Biochemist: The target is an XRE family transcriptional regulator from Fibrobacter: MYYEPLLLHEAVRLLLISIRQKRRHTQHSLSLESGISRQFISQMECGMKLPSIVTLSQLSLALKTNMSTLVVELDRIYQHLFRQRQARQDDNTEDYSARNAADTRTPSLEYIRRARGLDKP

The starting design is a 71-residue minibinder: SMEEYIEESKKILAKAVREAIKYGLPGNEIFNIALKIIEKLIKEAKKKGYDPDKVNDALAREYYKILKKQL

This is the structural model for those sequences.
């Protein structure tokens, strides 16, 4: 399975916010319980950082759950985000036929494709 | 003041992130750029005696405000 990085970071963000709040943790109390810095937790919850396997293990212990449970939930959230993106792309594709007179485009994928055409990593 | 530092730091971060998006860099490169800038700005904040947690949180939230439009 290939995970698109932007959606993967969003899935991690949503997962961590959801389960932390469900377990009634603040970022500070989760930091103390897990041994993960509060800044790192804040960065994950803003889509900036991905957890390593070790970090995921620390999170699972602090959140009183299993690593396998977290990974399954992460994948579920990711697949939901992926389907949402596909639905937006499909709507834009259908609207493309009707839109030829209006010429309005969804910018996110167009931005990515144009800039990659300038300098592909 | 810390508030002025945060506002200027947000502008620095936002400019770099928006340029990376405009150039179509892949997401992994965008967040690496943002992280490096935030780490540098937090180090500078610490030297000035500003609360690094408040600076980190403000900058991470600014990053997400920009990036969520790409989802």
């Amino acid at each position: 399975m290939y995970y698109e990085p932007l959606l993967l970071h969003e899935a991690v963000r949503l997962l961590l916010i959801s389960i932390r709040q469900k377990r009634r943790h603040t970022q500070h109390s989760l930091s103390l319980e897990s041994g993960i810095s509060r800044q790192f937790i804040s960065q994950m919850e803003c889509g900036m950082k991905l957890p390593s396997i070790v970090t995921l293990s620390q999170l699972s212990l602090a959140l009183k759950t299993n690593m396998s449970t977290l990974v399954v939930e992460l994948d579920r959230i990711y697949q939901h985000l992926f389907r949402q993106r596909q639905a937006r792309q499909d709507d834009n594709t259908e609207d493309y036929s009707a839109r030829n007179a209006a010429d309005t485009r969804t910018p996110s994928l167009e931005y990515i494709r144009r800039a990659r055409g300038l300098d592909k990593p | 003041s810390m508030e002025e530092y945060i506002e200027e730091s947000k502008k620095i971060l936002a400019k770099a992130v928006r340029e990376a998006i405009k150039y179509g860099l892949p997401g992994n490169e965008i967040f690496n750029i943002a992280l490096k800038i935030i780490e540098k700005l937090i180090k500078e904040a610490k030297k000035k005696g500003y609360d690094p947690d408040k600076v980190n949180d403000a900058l991470a939230r600014e990053y997400y405000k920009i990036l969520k439009k790409q989802l």

How does it sit on the target?

Structural biologist: All the structures and outcomes here are computed, not measured. On binder helix 2, F31 lies against target P5 and H9, while L35 and I38 meet target M48. On helix 3, D53, N56 and D57 make polar contacts with the target stretch from R38 to Q43. Binder A60 rests on target C46, Y63 on target M48, and Y64 on target E10, R13 and C46. The binder's terminal L71 reaches target L6, E10 and R88.

Biochemist: If I21→A and D57→R go into the binder, is the complex more or less stable?

Structural biologist: Much less stable, by prediction. Binder I21, in helix 1, has no lasting target contact, whereas D57 forms a salt bridge with target R38 and a hydrogen bond with S42. An arginine there probably repels R38, but the mutant cannot be placed reliably, and trimming I21 might also disturb the fold. The starting design remains the parent sequence.

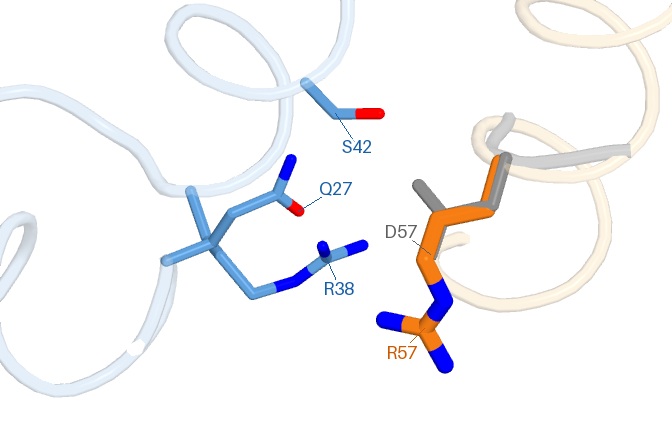
D57→R near target Q27, R38 and S42, overlaid on the parent's pose, with the old side chain gray, the new one orange and target residues blue. Each close-up shows one of several predicted models, with close polar atoms joined by dashes; a bond that most other predictions lack is treated as absent in the text.

Biochemist: Could D53→M with Y64→F cost the binder some of its grip?

Structural biologist: Yes, the predicted grip loosens greatly. Binder D53 pairs with target R38 and hydrogen-bonds to Q39, while Y64 hydrogen-bonds to target E10 and R13. Methionine lacks the charge and phenylalanine the hydroxyl, so either swap could be responsible. No trustworthy bound structure emerges.

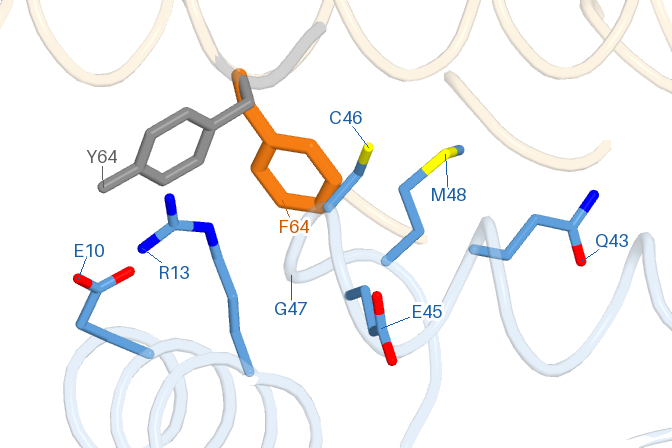
Y64→F overlaid on the parent's pose, among target residues including E10, R13 and C46.

Biochemist: Gain, loss or no change from G27→F?

Structural biologist: A large predicted gain. The glycine, in binder helix 2, only grazes target L6. Phenylalanine settles against that leucine, and neighboring binder N28 now meets target P5. The ring probably covers a nonpolar surface that glycine leaves exposed. This mutant becomes the parent sequence.

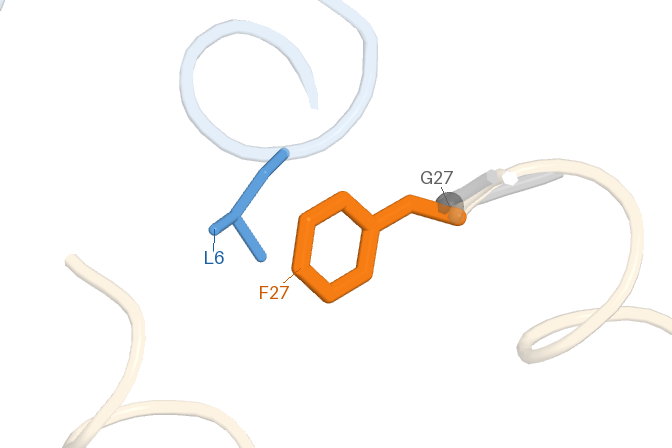
G27→F beside target L6, with the old binder overlaid on the new pose.

Biochemist: Would L35→Q with L67→M be a step backward?

Structural biologist: No, a predicted step forward, and both swaps join the parent sequence. Binder Q35 keeps the leucine's packing against target M48 and K49, and its amide adds a hydrogen bond to the M48 backbone. Binder position 67, in helix 3, just brushes target L6 with either residue. The new bond may help, but the two swaps' effects cannot be separated.

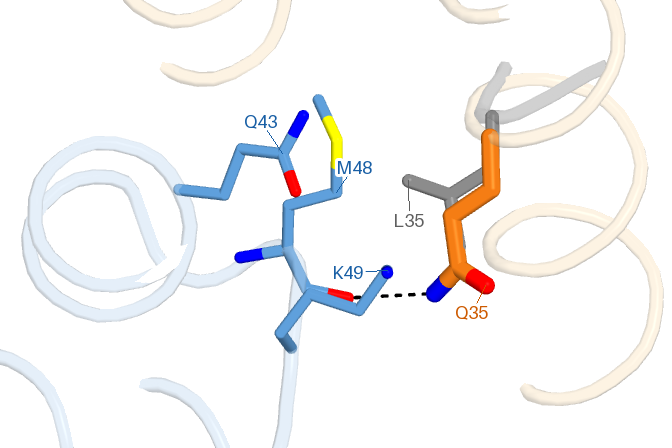
L35→Q with target Q43, M48 and K49.

Biochemist: With N28→Y and D57→W, is the complex more or less stable?

Structural biologist: Far less stable in the prediction, with no dependable placement. Binder N28 sits against target P5, and D57 bonds with target R38 and S42. Tryptophan removes the negative charge facing R38, and either bulky ring might crowd the interface.

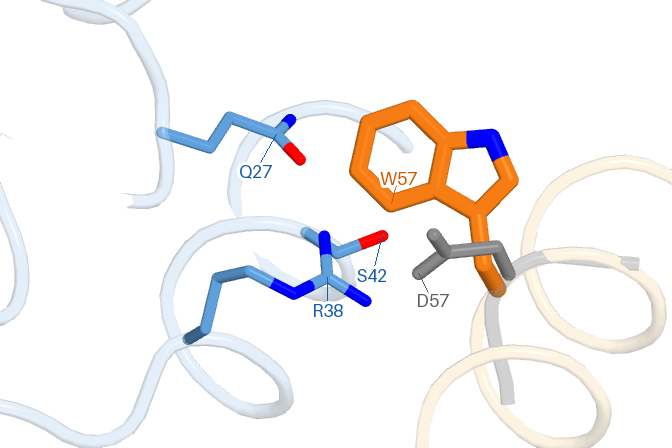
D57→W overlaid on the parent's pose, near target Q27, R38 and S42.

Biochemist: Could Y64→R and L71→H loosen the binder's hold?

Structural biologist: Yes, the modelled hold weakens sharply. Binder R64 trades the tyrosine's hydrogen bonds for a salt bridge with target E10, but also brings its positive charge close to target R13. Binder H71 keeps none of the leucine's contacts. Elsewhere, M67 settles onto target L6, while Q35 stops packing against target M48. Repulsion and a detached tail plausibly outweigh the new contacts.

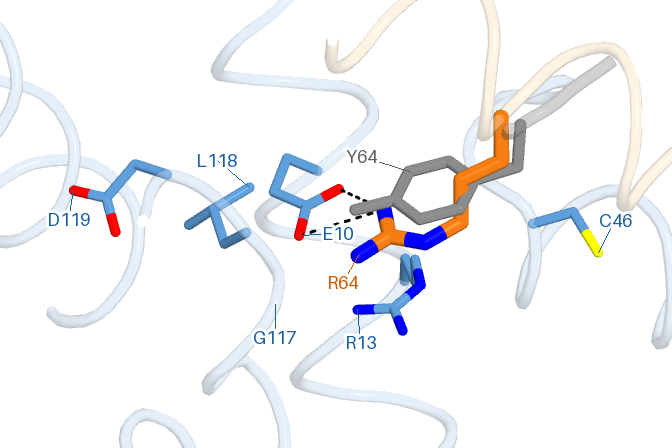
Y64→R among target residues including E10, R13 and C46.

Biochemist: Gain, loss or no change from Q35→Y with P52→S?

Structural biologist: Essentially no predicted change. Binder Y35 gives up the hydrogen bond to the target M48 backbone but lies against Q43 as well as M48 and K49. In helix 3, binder S52 hydrogen-bonds to target Q39, which the proline hardly reaches. These differences may cancel, or each may matter little. The parent sequence stays.

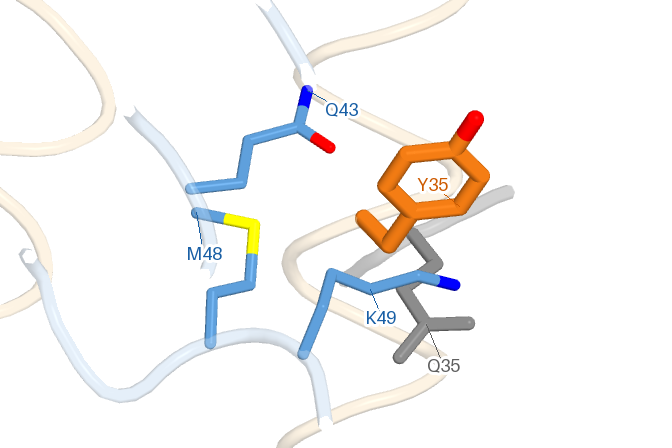
Q35→Y with target Q43, M48 and K49.

Biochemist: Would Q35→M with D53→N set the binder back?

Structural biologist: Yes, predicted binding worsens greatly, and the bound arrangement is uncertain. Methionine cannot make the side-chain hydrogen bond that binder Q35 offers target M48. Asparagine keeps roughly the shape of binder D53 but lacks the charge that pairs with target R38. I suspect that charge, though neither swap is isolated.

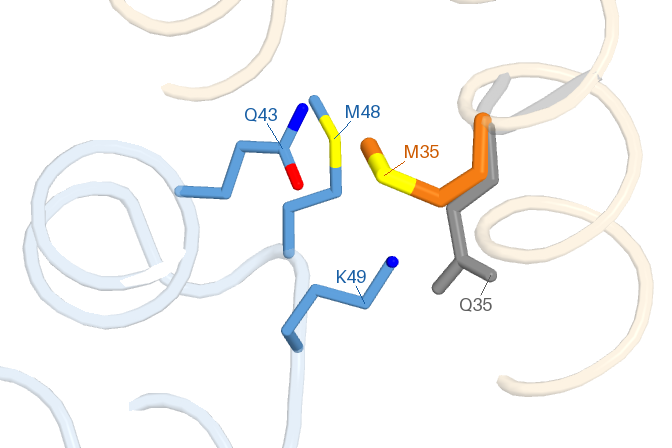
Q35→M overlaid on the parent's pose, near target Q43, M48 and K49.

Biochemist: If N28→F and L71→D go in, does the complex become more or less stable?

Structural biologist: Much less stable, as computed. Binder N28 touches target P5, while L71 nestles against target L6 and E10 and hydrogen-bonds through its backbone to R88. Aspartate would put a negative charge near E10 and remove nonpolar surface. The ring at 28 could also fit poorly, and there is no reliable structure to decide between them.

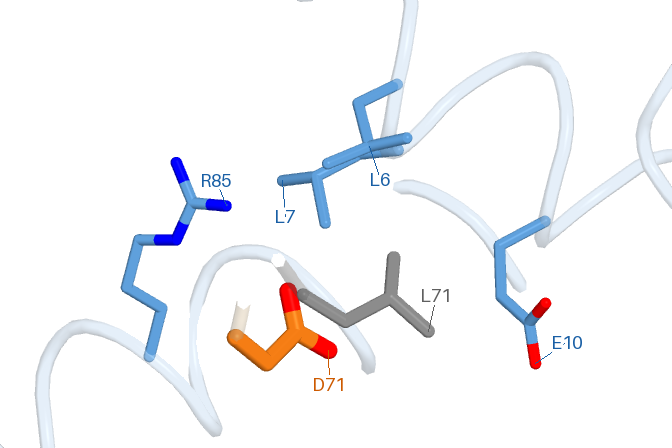
L71→D overlaid on the parent's pose, near target L6, L7, E10 and R85.

Biochemist: Could R61→Y with L71→E cost some grip?

Structural biologist: Yes, a great deal of the predicted grip. Binder R61, in helix 3, only skims target C46, so L71 has more direct contact to lose. Glutamate seems ill suited to a spot beside target L6 and E10. Still, the mutant's placement is unresolved, and the tyrosine may contribute.

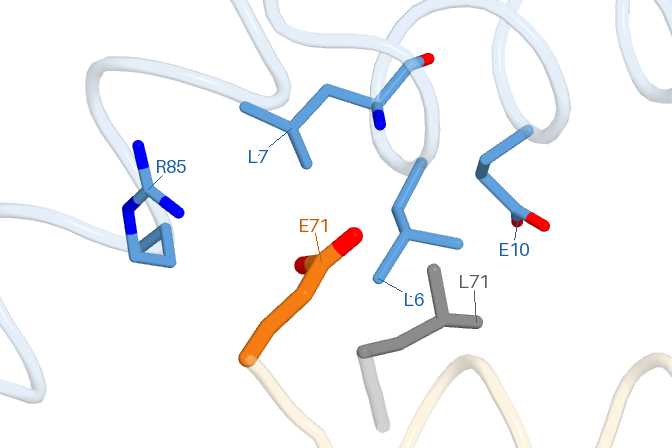
L71→E with target L6, L7, E10 and R85.

Biochemist: Gain, loss or no change from F31→A?

Structural biologist: No real change is predicted. In the parent sequence, F31 lies across target P5, L6 and H9, whereas alanine makes only glancing contact with target H9 and M48. The binder shifts, and its A60 picks up target Q43. The ring appears dispensable, perhaps because the shift compensates, but the swap is not carried forward.

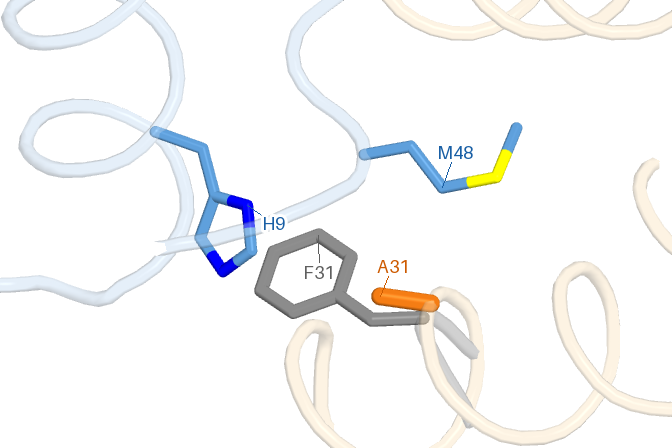
F31→A near target H9 and M48, with the old binder overlaid on the new pose.

Biochemist: Would F27→Y with N28→M be a step backward?

Structural biologist: No, the prediction is more like standing still. Binder position 27 still meets target L6, and 28 still meets target P5. The binder moves, and its N56 loses a hydrogen bond to the target Q39 backbone. The new side chains seem to do much the same job as the old, and the parent sequence is retained.

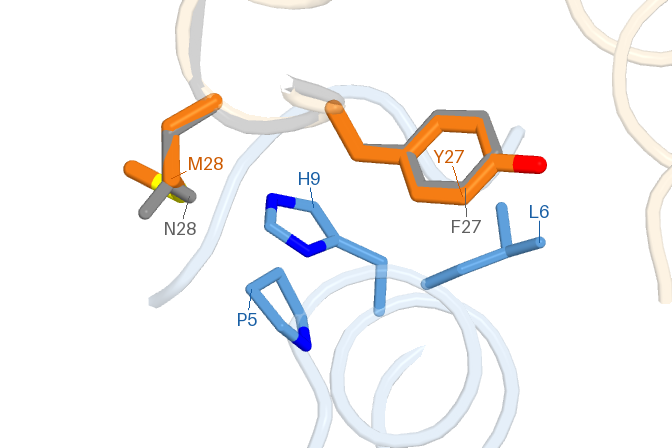
F27→Y and N28→M with target P5, L6 and H9.

Biochemist: With N56→K and Y64→F, is the complex more or less stable?

Structural biologist: It is predicted to be far less stable, without a convincing bound position. Binder N56 fits against target Q39 and Q43 and hydrogen-bonds to both. Lysine is longer, and its charged tip cannot accept a hydrogen bond as an amide can. Phenylalanine again removes the hydroxyl facing target E10 and R13. Either could hurt.

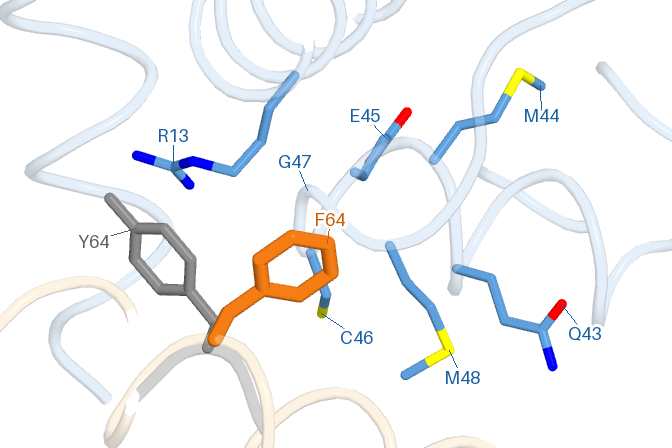
Y64→F overlaid on the parent's pose, among target residues including R13, C46 and M48.

Biochemist: Could F31→N with Q35→V weaken the grip?

Structural biologist: No, the predicted grip tightens. Binder N31 gives up the ring's packing and hydrogen-bonds to the target M48 backbone, taking over that role from Q35. Binder V35 keeps the contact with target M48 and K49. Meanwhile, binder F27 spreads from target L6 onto P5 and H9, perhaps using room vacated by F31. The swaps may cooperate, and both enter the parent sequence.

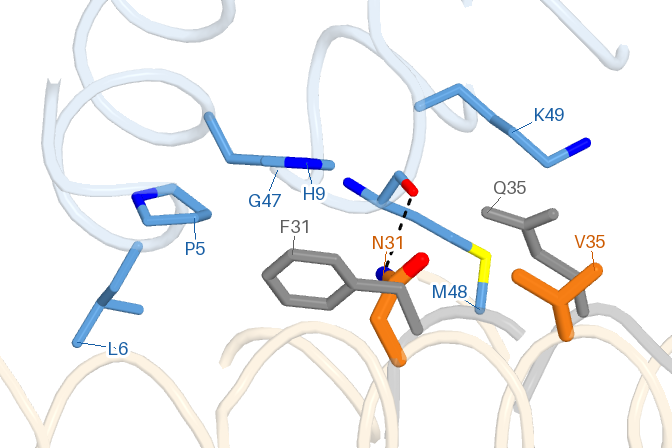
F31→N and Q35→V with target P5, L6, H9, G47, M48 and K49.

Biochemist: Gain, loss or no change from F27→L with Y64→F?

Structural biologist: A large predicted loss. Binder L27 keeps target P5 and L6 but not H9, and N28 comes off target P5. Binder F64 still rests on target R13 and C46, but loses the packing against E10 and the hydrogen bonds to E10 and R13. Both sites give something up.

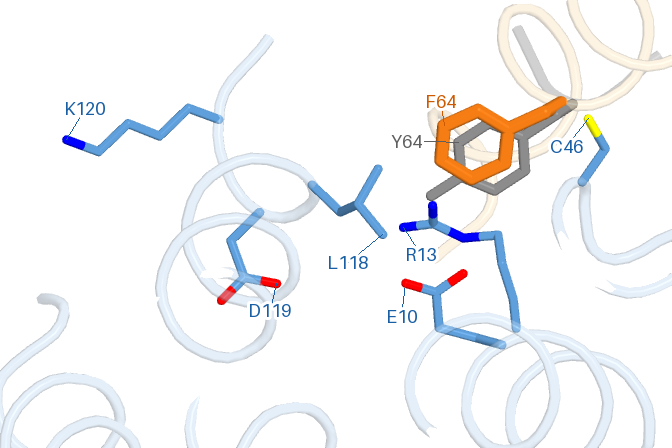
Y64→F among target residues including E10, R13 and C46.

Biochemist: Would F27→L alone be a step backward?

Structural biologist: Yes, predicted binding worsens. Again the leucine misses target H9 and binder N28 leaves target P5, although the binder shifts and its A60 gains target Q43. An aromatic ring seems to cover this patch better. The loss is smaller than with Y64→F included, which suggests that the tyrosine hydroxyl matters in its own right.

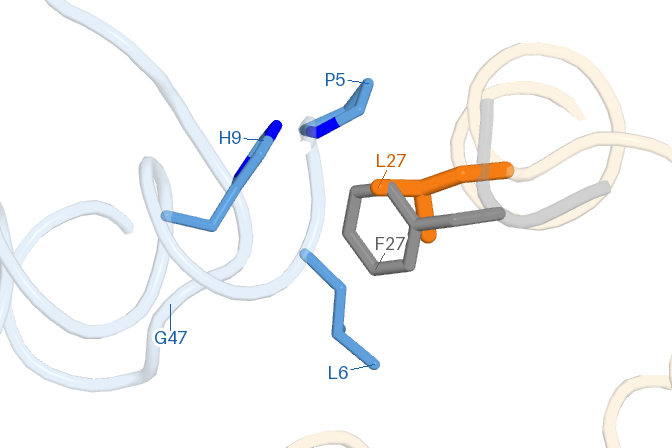
F27→L with target P5, L6, H9 and G47.

Biochemist: If Y63→K and L71→V go in, is the complex more or less stable?

Structural biologist: Much less stable, according to the prediction. Binder K63 hydrogen-bonds to the target G47 backbone but loses the tyrosine's packing against M48. The shorter V71 scarcely reaches target L6 and lets go of E10 and R88. The new bond apparently cannot repay what is lost across the two sites.

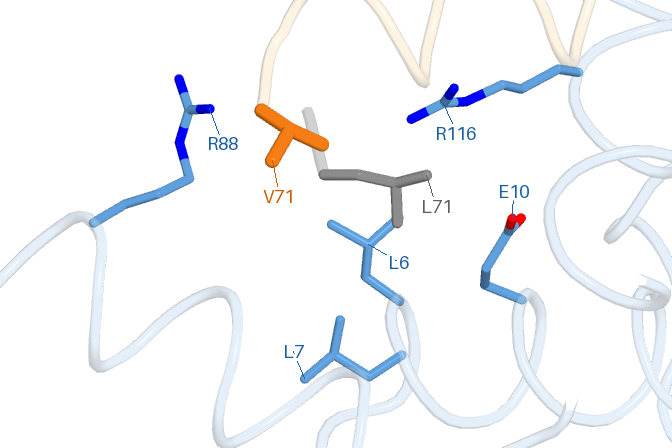
L71→V with target L6, L7, E10, R88 and R116.

Biochemist: Which design comes out best overall?

Structural biologist: The current parent sequence, which is predicted to bind far better than the start: SMEEYIEESKKILAKAVREAIKYGLPFNEINNIAVKIIEKLIKEAKKKGYDPDKVNDALAREYYKIMKKQL

Relative to the starting design, it carries G27→F, F31→N, L35→V and L67→M.

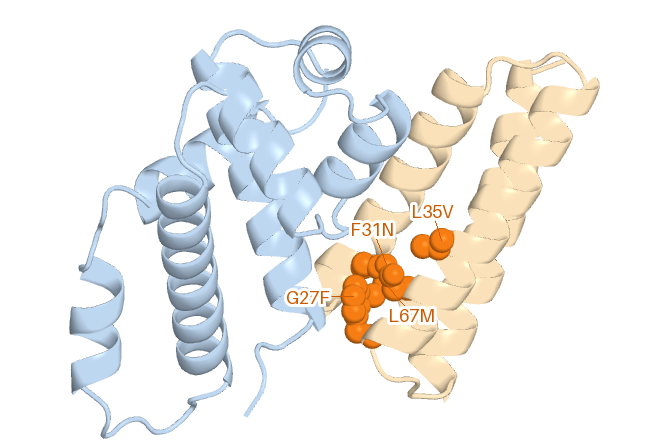
The whole final complex, with the target pale blue, the binder pale orange and side chains that differ from the start as orange spheres.

Biochemist: So what does this target want from a binder?

Structural biologist: On binder helix 2, the predictions favor an aromatic ring at 27 over target P5, L6 and H9, the preference best supported by single swaps. They also favor a small hydrogen-bonding residue at 31 for the target M48 backbone, paired with a compact nonpolar one at 35.

On helix 3 and the tail, they favor keeping acidic D53 and D57 facing target R38, the N56 amide by target Q39 and Q43, the Y63 ring on target M48, Y64 with its hydroxyl at target E10 and R13, and nonpolar L71 against target L6. These preferences come from paired swaps, so each is less certain. The predictions argue against glycine or leucine at 27, removing the acids or the Y64 hydroxyl, placing positive charge beside the target's arginines, and shortening or charging the side chain at 71.